Designing a minibinder for an inorganic diphosphatase

How does a small protein hold on to a surface where greasy and polar side chains lie side by side? It has to cover the hydrophobic groups without stranding their polar neighbours, which need either water or a new hydrogen-bond partner. That is the problem facing a 79-residue minibinder at this site on an inorganic diphosphatase from the Terrabacteria group. All structures and outcomes here are computed predictions, untested by experiment.

Target sequence: MSSFENNAFFWQKLDTLYLSSKLVIDRPRNTCHYKYSNMIYPVDYGYLNDTTGSDQAPIDVFKGSEKSNLVQAVVISADILKKDCEVKLLIGCNEEEEHDILEFLNQTEFQKAVLIRRGNDVPEWAVND

Starting binder: SLIPEPGKFKSKEEAIKEYSRILEELLKEAEKEKDEDKIRELKVDQYLAAFYLEYVTGGKYKDQKVKNLVEKAMEFVNQ

This is the structural model for those sequences.
């Protein structure tokens, strides 16, 4: 089996996107979602300025309570009302916060999300002997 | 700015030598630079070079100078 599944170099590129961009928090923890007032943000939520995600908008970030300069996880959402899939970065989120984010993103019938944690697989094409 | 991936070198030793040279130059350039945006770009490149050094060496450094360079570069991501 190829070593592509959870490639450490992928996570390094996410780190670069985060470290080279400015994080803007526009949905602080405990505020309501603009469309669904029952959806309360469990952590700070915002975006990386000067980045482009899948829908031409900046890359979204959930910013947890822990100090971190690395991307520790992502969530991938599928939304059949918006007809999109999005990748959102998790920065400084502990396990309780990760759980709360997944509950936040999974509470409706039309949107579901999975969480993928940082990996350190070594691609064969990058190995020197 | 693009830093070559480890697989572009003929050997581990050649990769370590070249990444060490690149990292030393990036650290020196950052000390002379005054533009905050350019300093950030240099530090991101320092992180990449140090990341490749950690990858190639497995975190085991025979040369203390190389280890010190990597630790200095990682300060950016470690606070």
């Amino acid at each position: 089996m190829s070593s592509f599944e959870n490639n450490a170099f992928f996570w390094q590129k996410l780190d670069t996107l985060y470290l080279s961009s400015k994080l803007v928090i526009d949905r602080p923890r405990n505020t309501c979602h603009y469309k669904y007032s029952n959806m309360i943000y469990p952590v700070d939520y915002g975006y990386l300025n000067d980045t482009t995600g899948s829908d031409q908008a900046p890359i979204d970030v959930f910013k947890g309570s822990e100090k971190s300069n690395l991307v520790q996880a992502v969530v991938i959402s599928a939304d059949i009302l918006k007809k999109d899939c999005e990748v959102k970065l998790l920065i400084g989120c502990n396990e309780e916060e990760e759980h709360d984010i997944l509950e936040f993103l999974n509470q409706t019938e039309f949107q579901k999300a999975v969480l993928i944690r940082r990996g350190n697989d070594v691609p064969e094409w990058a190995v020197n002997d | 700015s693009l830093i070559p991936e480890p697989g572009k070198f003929k050997s581990k030793e050649e990769a370590i030598k070249e990444y060490s040279r690149i990292l030393e130059e990036l650290l020196k350039e950052a000390e002379k630079e005054k533009d905050e945006d350019k300093i950030r770009e240099l530090k991101v490149d320092q992180y990449l070079a140090a990341f490749y050094l950690e990858y190639v060496t497995g975190g085991k450094y025979k040369d203390q100078k190389v280890k010190n360079l990597v630790e200095k570069a990682m300060e950016f991501v470690n606070q």

At the start, the binder's second helix lays Val44, Tyr47, Leu48, Phe51, Tyr52 and Tyr55 along the target's helical stretch from Ala8 to Ser20. Its third helix reaches target Leu19, Asn69 and Leu70. Every replacement is in the binder, and each mutant is compared with the parent sequence, meaning the best design so far.

1. What does Tyr52Leu + Tyr55Glu do? It is predicted to impair binding and is set aside. In the parent sequence, both tyrosines rest on target Phe9, and Tyr55 also meets target Val122 and Ala126. The mutant cannot be placed reliably. Removing two rings and bringing a charge to a hydrophobic patch is a plausible cause, though the replacements cannot be judged separately.

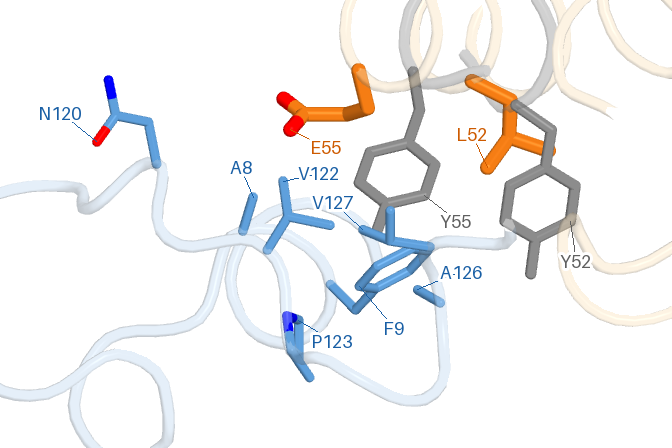
Tyr52Leu + Tyr55Glu near target Phe9, Val122 and Ala126, with old side chains in gray, new ones in orange and target residues in blue. Each close-up shows one of several predicted models, with close polar atoms joined by dashes; only those that persist from model to model count as bonds in the text.

2. How does Arg40Gly + Asn78Ser fare? Predicted binding is impaired, so the parent sequence stays. Binder Arg40, in the second helix, only grazes target Leu19 and Ser20, while binder Asn78, in the third, grazes target Asn69. The mutant has no dependable pose, and such light contacts explain little, although glycine may destabilize the helix.

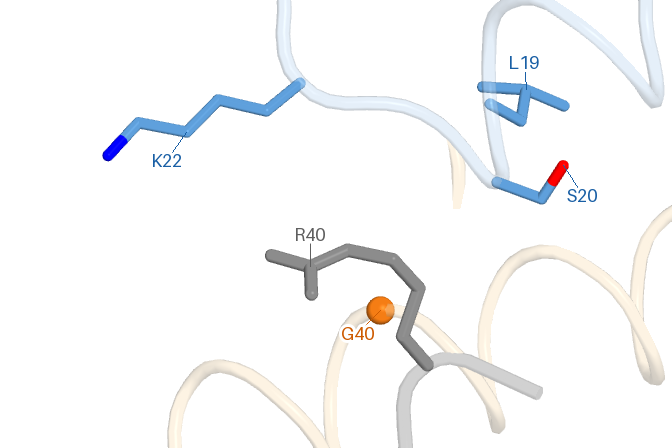
Arg40Gly beside target Leu19, Ser20 and Lys22.

3. What comes of Tyr47Phe? Predicted binding is about the same, and the replacement is not kept. The tyrosine lies against target Gln12, Asp15 and Leu19 and hydrogen-bonds to Asp15. Phenylalanine loses that bond but retains the packing and adds target Leu70, while binder Glu5 and Gln79 gain hydrogen bonds. Either the ring matters more than its hydroxyl, or these gains offset the loss.

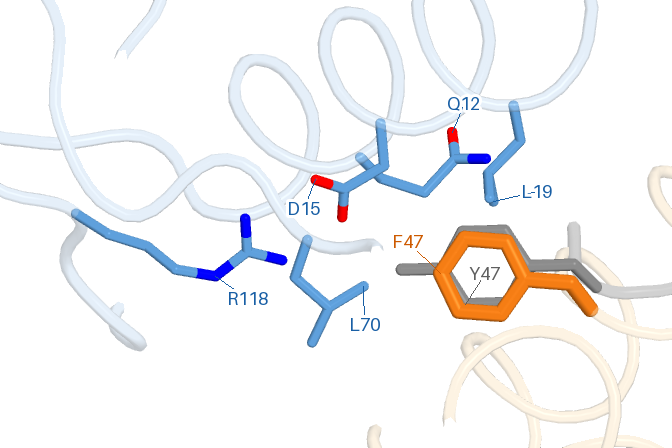
Tyr47Phe among target Gln12, Asp15, Leu19 and Leu70.

4. What happens with Phe51Trp + Gln79Asp? The pair is predicted to impair binding and is dropped. Binder Phe51 sits against target Ala8, Phe9 and Gln12, and the binder's terminal Gln79 brushes target Lys67 and Asn69. Without a trustworthy model of the mutant complex, the larger ring, the added negative charge or both could be responsible.

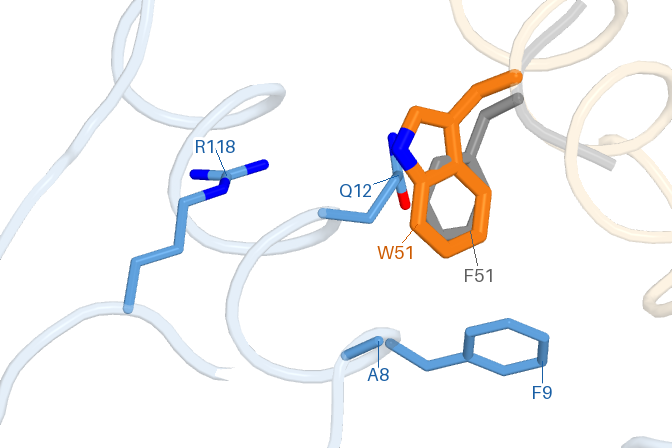
Phe51Trp near target Ala8, Phe9 and Gln12.

5. How does Tyr52Asp + Val77Tyr + Asn78Tyr compare? It impairs predicted binding, leaving the parent sequence in place. Beforehand, binder Tyr52 touches target Phe9, binder Val77 meets target Leu70 and bonds through its backbone to target Asn69, and binder Asn78 skims that same asparagine. No reliable pose emerges afterwards. A charge beside Phe9 or crowding by the new rings might be the reason.

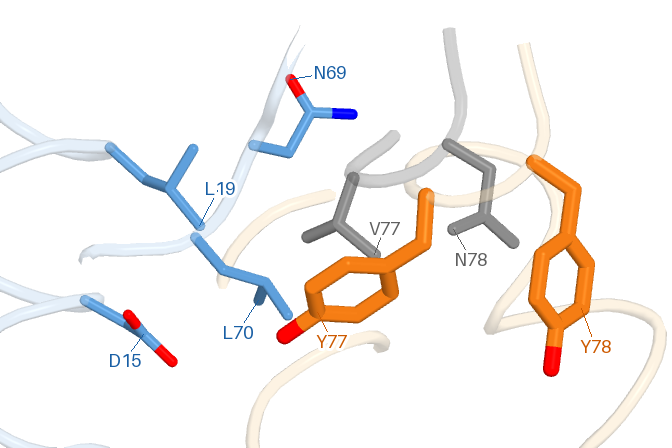
Val77Tyr + Asn78Tyr near target Leu19, Asn69 and Leu70.

6. What does Asn78Ser do alone? It leaves predicted binding essentially unchanged and is not adopted. Serine, like asparagine, makes only glancing contact with target Asn69. This suggests that the setback in mutant 2 comes from Arg40Gly, either by itself or in combination with the serine.

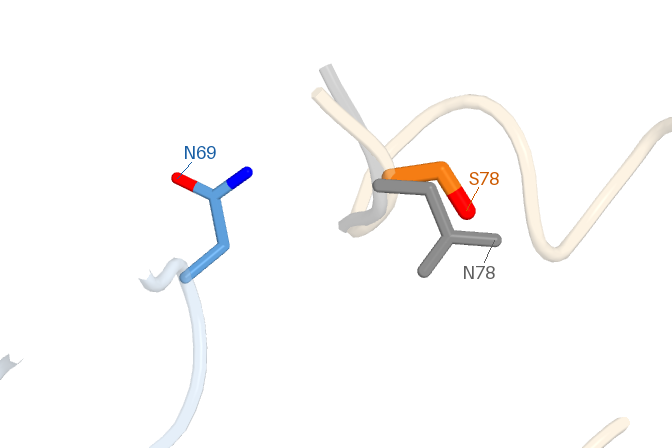
Asn78Ser next to target Asn69.

7. What follows from Ile3Val + Arg40Tyr + Phe76Tyr? This mutant is predicted to improve binding greatly and becomes the parent sequence. Tyr40 settles against target Ser20, Ser21 and Lys22, where arginine hardly touches the surface. Tyr76 gives up phenylalanine's contact with target Leu19, and loop position 3 has no lasting contact either way. The binder also shifts: its Met74 reaches target Leu70, and its Asn78 meets target Ser68 and bonds to the backbone of Asn69. Meanwhile, binder Pro6 and Tyr52 leave target Phe9, and binder Val44 leaves target Thr16. A closer hold on the target loop may explain the gain, but no single replacement can be credited.

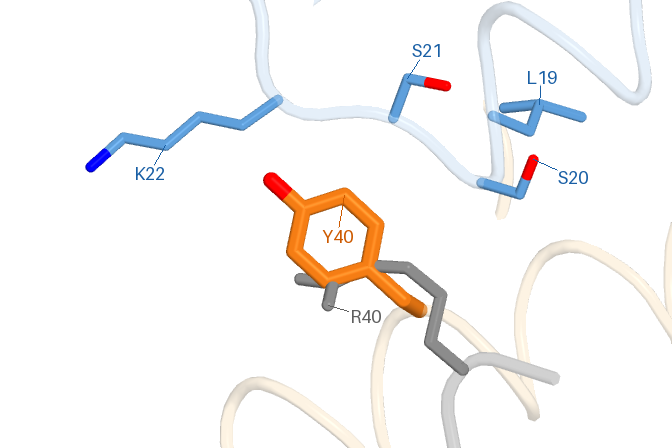
Arg40Tyr beside target Leu19, Ser20, Ser21 and Lys22.

8. What is the effect of Tyr40Arg + Phe51Trp + Gly58Lys? Binding is predicted to be impaired, and none of these is retained. Of the tyrosine's target partners, arginine keeps only Ser21. Tryptophan covers target Ala8, Phe9 and Gln12 as phenylalanine does, and loop position 58 makes no persistent contact. Thinner packing at binder position 40 may contribute, but the cause is not isolated.

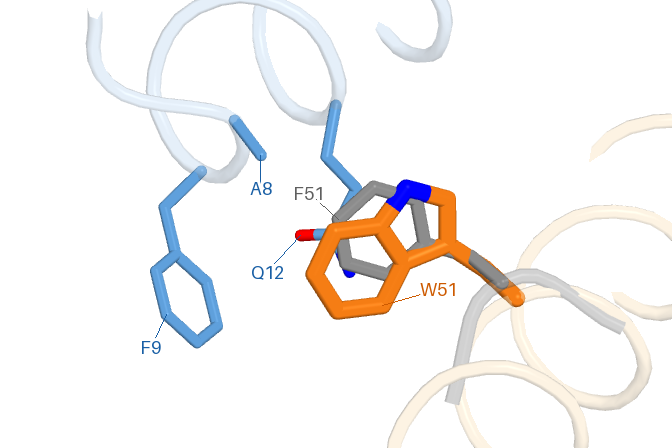
Phe51Trp with target Ala8, Phe9 and Gln12.

9. Where does Gly7Glu + Phe51Trp lead? It is predicted to impair binding severely and is discarded. Binder Gly7 lies in a loop with no stable target contact, while binder Phe51 covers target Ala8, Phe9 and Gln12. The mutant's placement is uncertain, so contacts cannot explain the loss. Glycine may allow a loop shape that glutamate disfavors, though the tryptophan could also contribute.

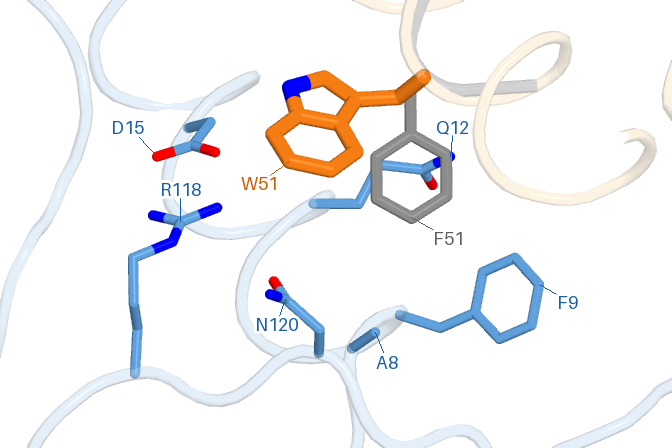
Phe51Trp, with the mutant laid onto the earlier design's pose, near target Ala8, Phe9 and Gln12.

10. How does Tyr40Arg + Ala50Ser turn out? It is predicted to improve binding, and both replacements are carried forward. This time arginine keeps the tyrosine's contacts with target Ser20, Ser21 and Lys22 and adds Leu19, perhaps using the hydrocarbon part of its long side chain. Position 50, in the second helix, has no regular target contact as alanine or serine. The credit cannot be divided, but a ring at binder position 40 appears unnecessary.

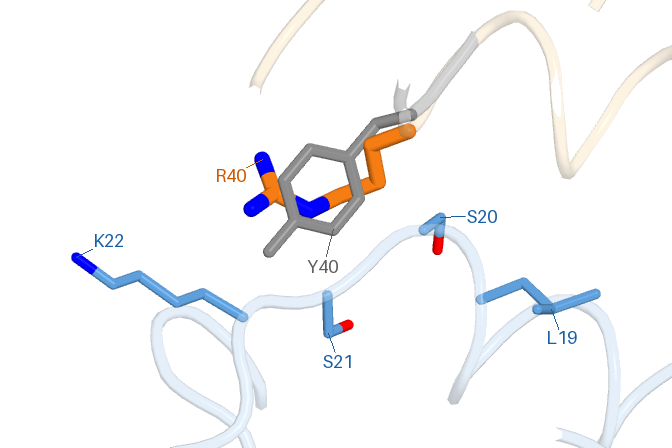
Tyr40Arg alongside target Leu19, Ser20, Ser21 and Lys22.

11. What about Lys12Tyr + Phe51Ser + Val77Ile? Together they impair predicted binding, so the parent sequence stands. Serine leaves target Ala8 and Phe9 and scarcely reaches Gln12. In the binder's first helix, Tyr12 loses lysine's faint contact with target Asn128 and Asp129, while Ile77 preserves valine's contacts with target Leu19 and Asn69. Binder Arg40 also loses target Leu19 and Ser20, and binder Leu48 loses target Gln12. The missing central ring is a likely but unproven cause.

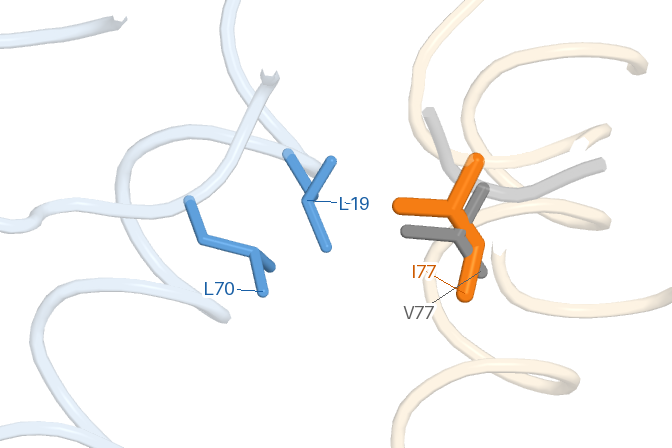
Val77Ile near target Leu19 and Leu70.

12. What results from Lys43Tyr + Phe51Asp + Tyr55Arg? The combination is predicted to impair binding and is not kept. Tyr43 rests on target Leu19, which lysine only brushes, but binder Arg40 loses that partner. Asp51 trades the ring's packing for a hydrogen bond to target Gln12, and Arg55 keeps target Phe9 but loses Val122. Although binder Val44 gains target Thr16, charged groups seem poor substitutes for rings over this largely nonpolar patch.

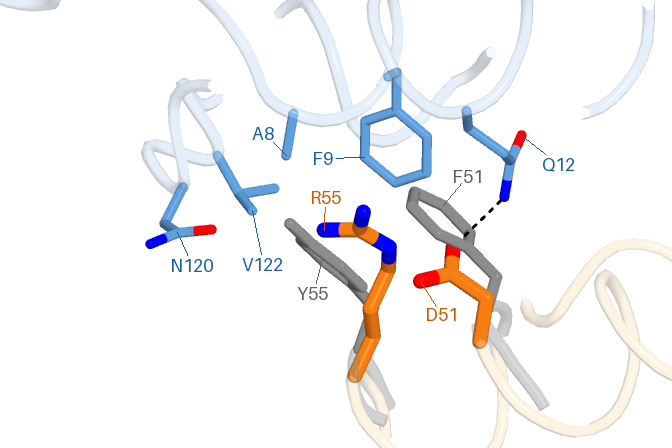
Phe51Asp + Tyr55Arg near target Ala8, Phe9, Gln12 and Val122.

13. How does the design respond to Lys43Glu + Tyr52Gly + Gln79Glu? Predicted binding is heavily impaired, and the mutant is rejected. Glu43 loses lysine's light touch on target Leu19 and Asn69. Gly52 removes the hydrogen bond that tyrosine now makes to target Gln12. Glu79 merely skims target Lys67 and Asn69, without glutamine's backbone bond to the latter. Lost hydrogen bonds and a glycine within a helix could both contribute.

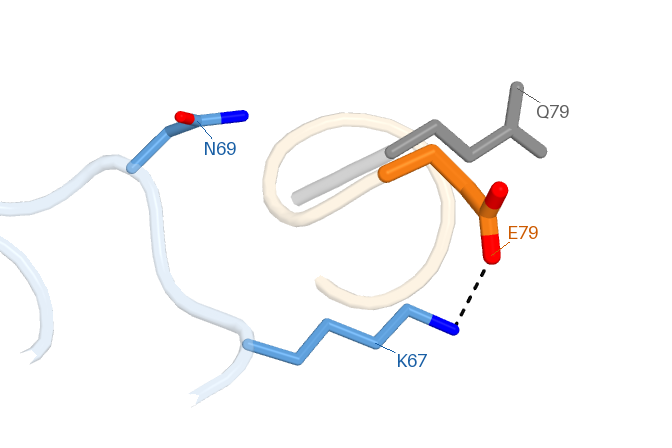
Gln79Glu beside target Lys67 and Asn69.

14. What does Phe51Trp do alone? It is predicted to improve binding and joins the parent sequence. Its target partners remain Ala8, Phe9 and Gln12, so the broader indole ring probably covers the same patch more fully. The losses in mutants 4, 8 and 9 may therefore reflect their accompanying replacements or their different parent sequences.

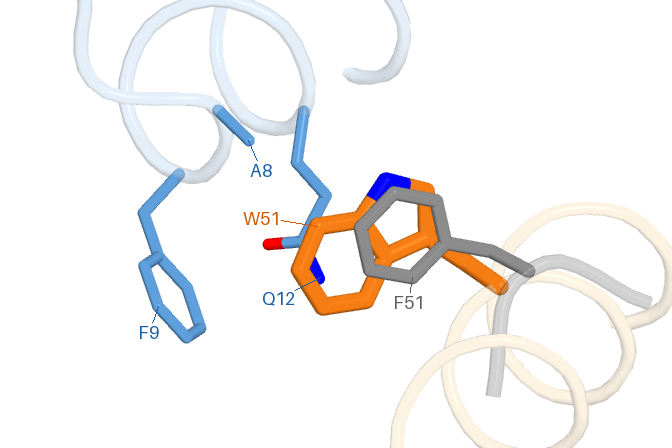
Phe51Trp beside target Ala8, Phe9 and Gln12.

15. What happens with Tyr55Asp + Asn78Ser? The pair is predicted to impair binding sharply and is dropped. Tyr55 now spans target Phe9, Val122, Pro123 and Trp125, and aspartate holds none of them. Ser78 loses asparagine's contact with target Ser68 and its bond to the Asn69 backbone. The binder shifts toward target Pro123 and Trp125, while its Trp51 leaves target Phe9 and its Met74 leaves target Leu70. Aspartate probably suits the hydrophobic patch poorly, but Asn78Ser may also matter, since its neutral result predates the asparagine's closer contacts.

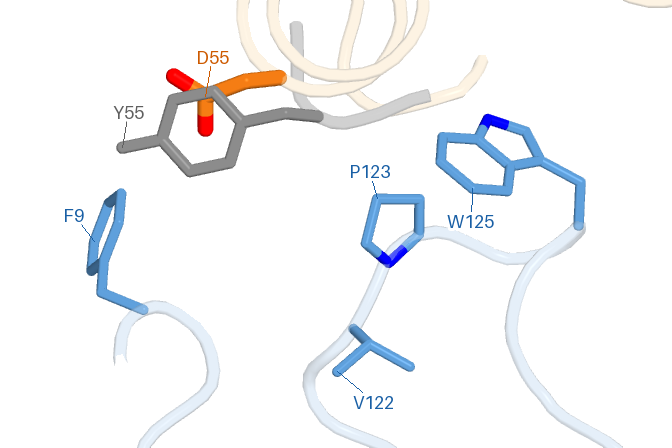
Tyr55Asp near target Phe9, Val122, Pro123 and Trp125.

16. How does Tyr47Arg + Val77Asn + Gln79Asn fare? Modelled binding is greatly impaired, so the parent sequence remains. There, Tyr47 lies across target Gln12, Asp15, Leu19 and Leu70 and bonds to Asp15. Binder Val77 also touches target Leu19, and both it and binder Gln79 bond through their backbones to target Asn69. The mutant finds no convincing pose. Arginine could in principle pair with Asp15, but losing nonpolar cover around Leu19 may cost more.

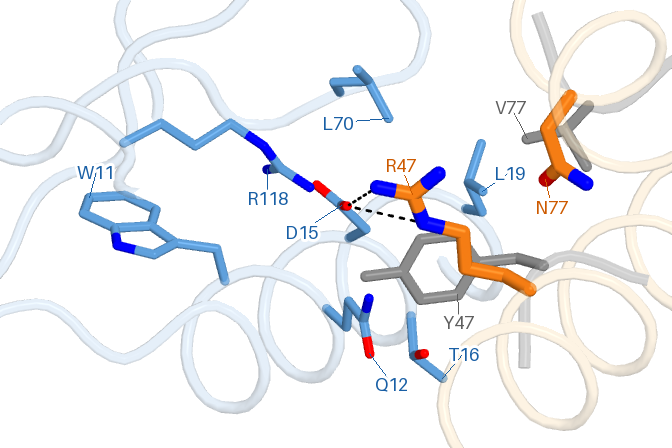
Tyr47Arg + Val77Asn among target Gln12, Asp15, Leu19 and Leu70.

17. What comes of Lys62Tyr? It makes little difference to predicted binding and is not adopted. Neither lysine nor tyrosine at this binder loop position keeps in contact with the target, so the added ring presumably has nothing there to cover.

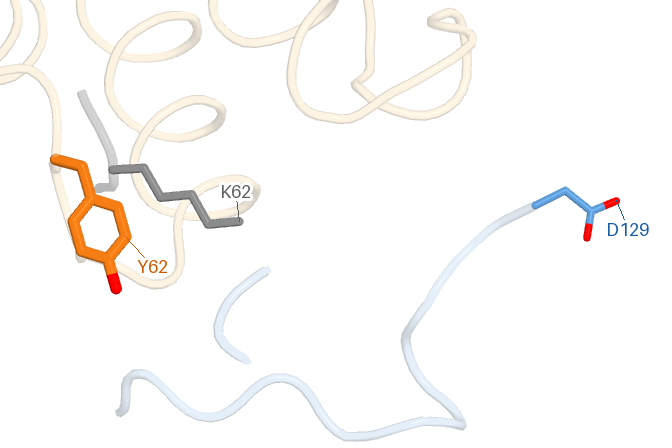
Lys62Tyr shown with target Asp129.

The best design overall is mutant 14, which differs from the start by Ile3Val + Ala50Ser + Phe51Trp + Phe76Tyr. It is predicted to bind far better than the starting binder, and its interface is modelled with confidence.

Final sequence: SLVPEPGKFKSKEEAIKEYSRILEELLKEAEKEKDEDKIRELKVDQYLASWYLEYVTGGKYKDQKVKNLVEKAMEYVNQ

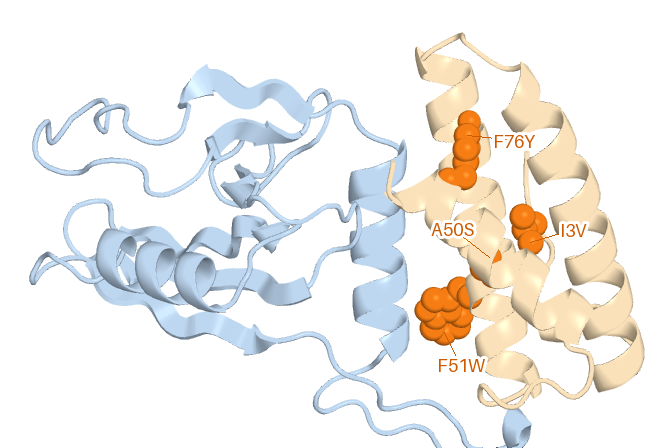
The whole final complex, with the target in pale blue, the binder in pale orange and side chains that differ from the start as orange spheres.

What does this target want from a binder? The predictions favor an aromatic face on the binder's second helix. Position 51 does best with tryptophan over target Ala8, Phe9 and Gln12, the only gain traced to a single replacement. Tyrosine at 55 suits the target patch of Phe9, Val122, Pro123 and Trp125. Position 47 carries a ring across target Gln12, Asp15 and Leu19, with phenylalanine matching tyrosine in the starting design.

Around these rings, binder Val44, Leu48, Val56, Met74 and Val77 supply nonpolar packing. A large side chain at binder position 40, arginine or tyrosine, reaches target Ser20 and Ser21. Polar contacts complete the edges: binder residues 77 to 79 hydrogen-bond with target Asn69, and binder Lys12 forms a salt bridge with target Asp129.

The predictions disfavor small or charged side chains in place of the rings at binder positions 47, 51 and 55, glycine within the second helix, and acidic residues at position 79. These cautions all come from mutants with several replacements, so each is an inference.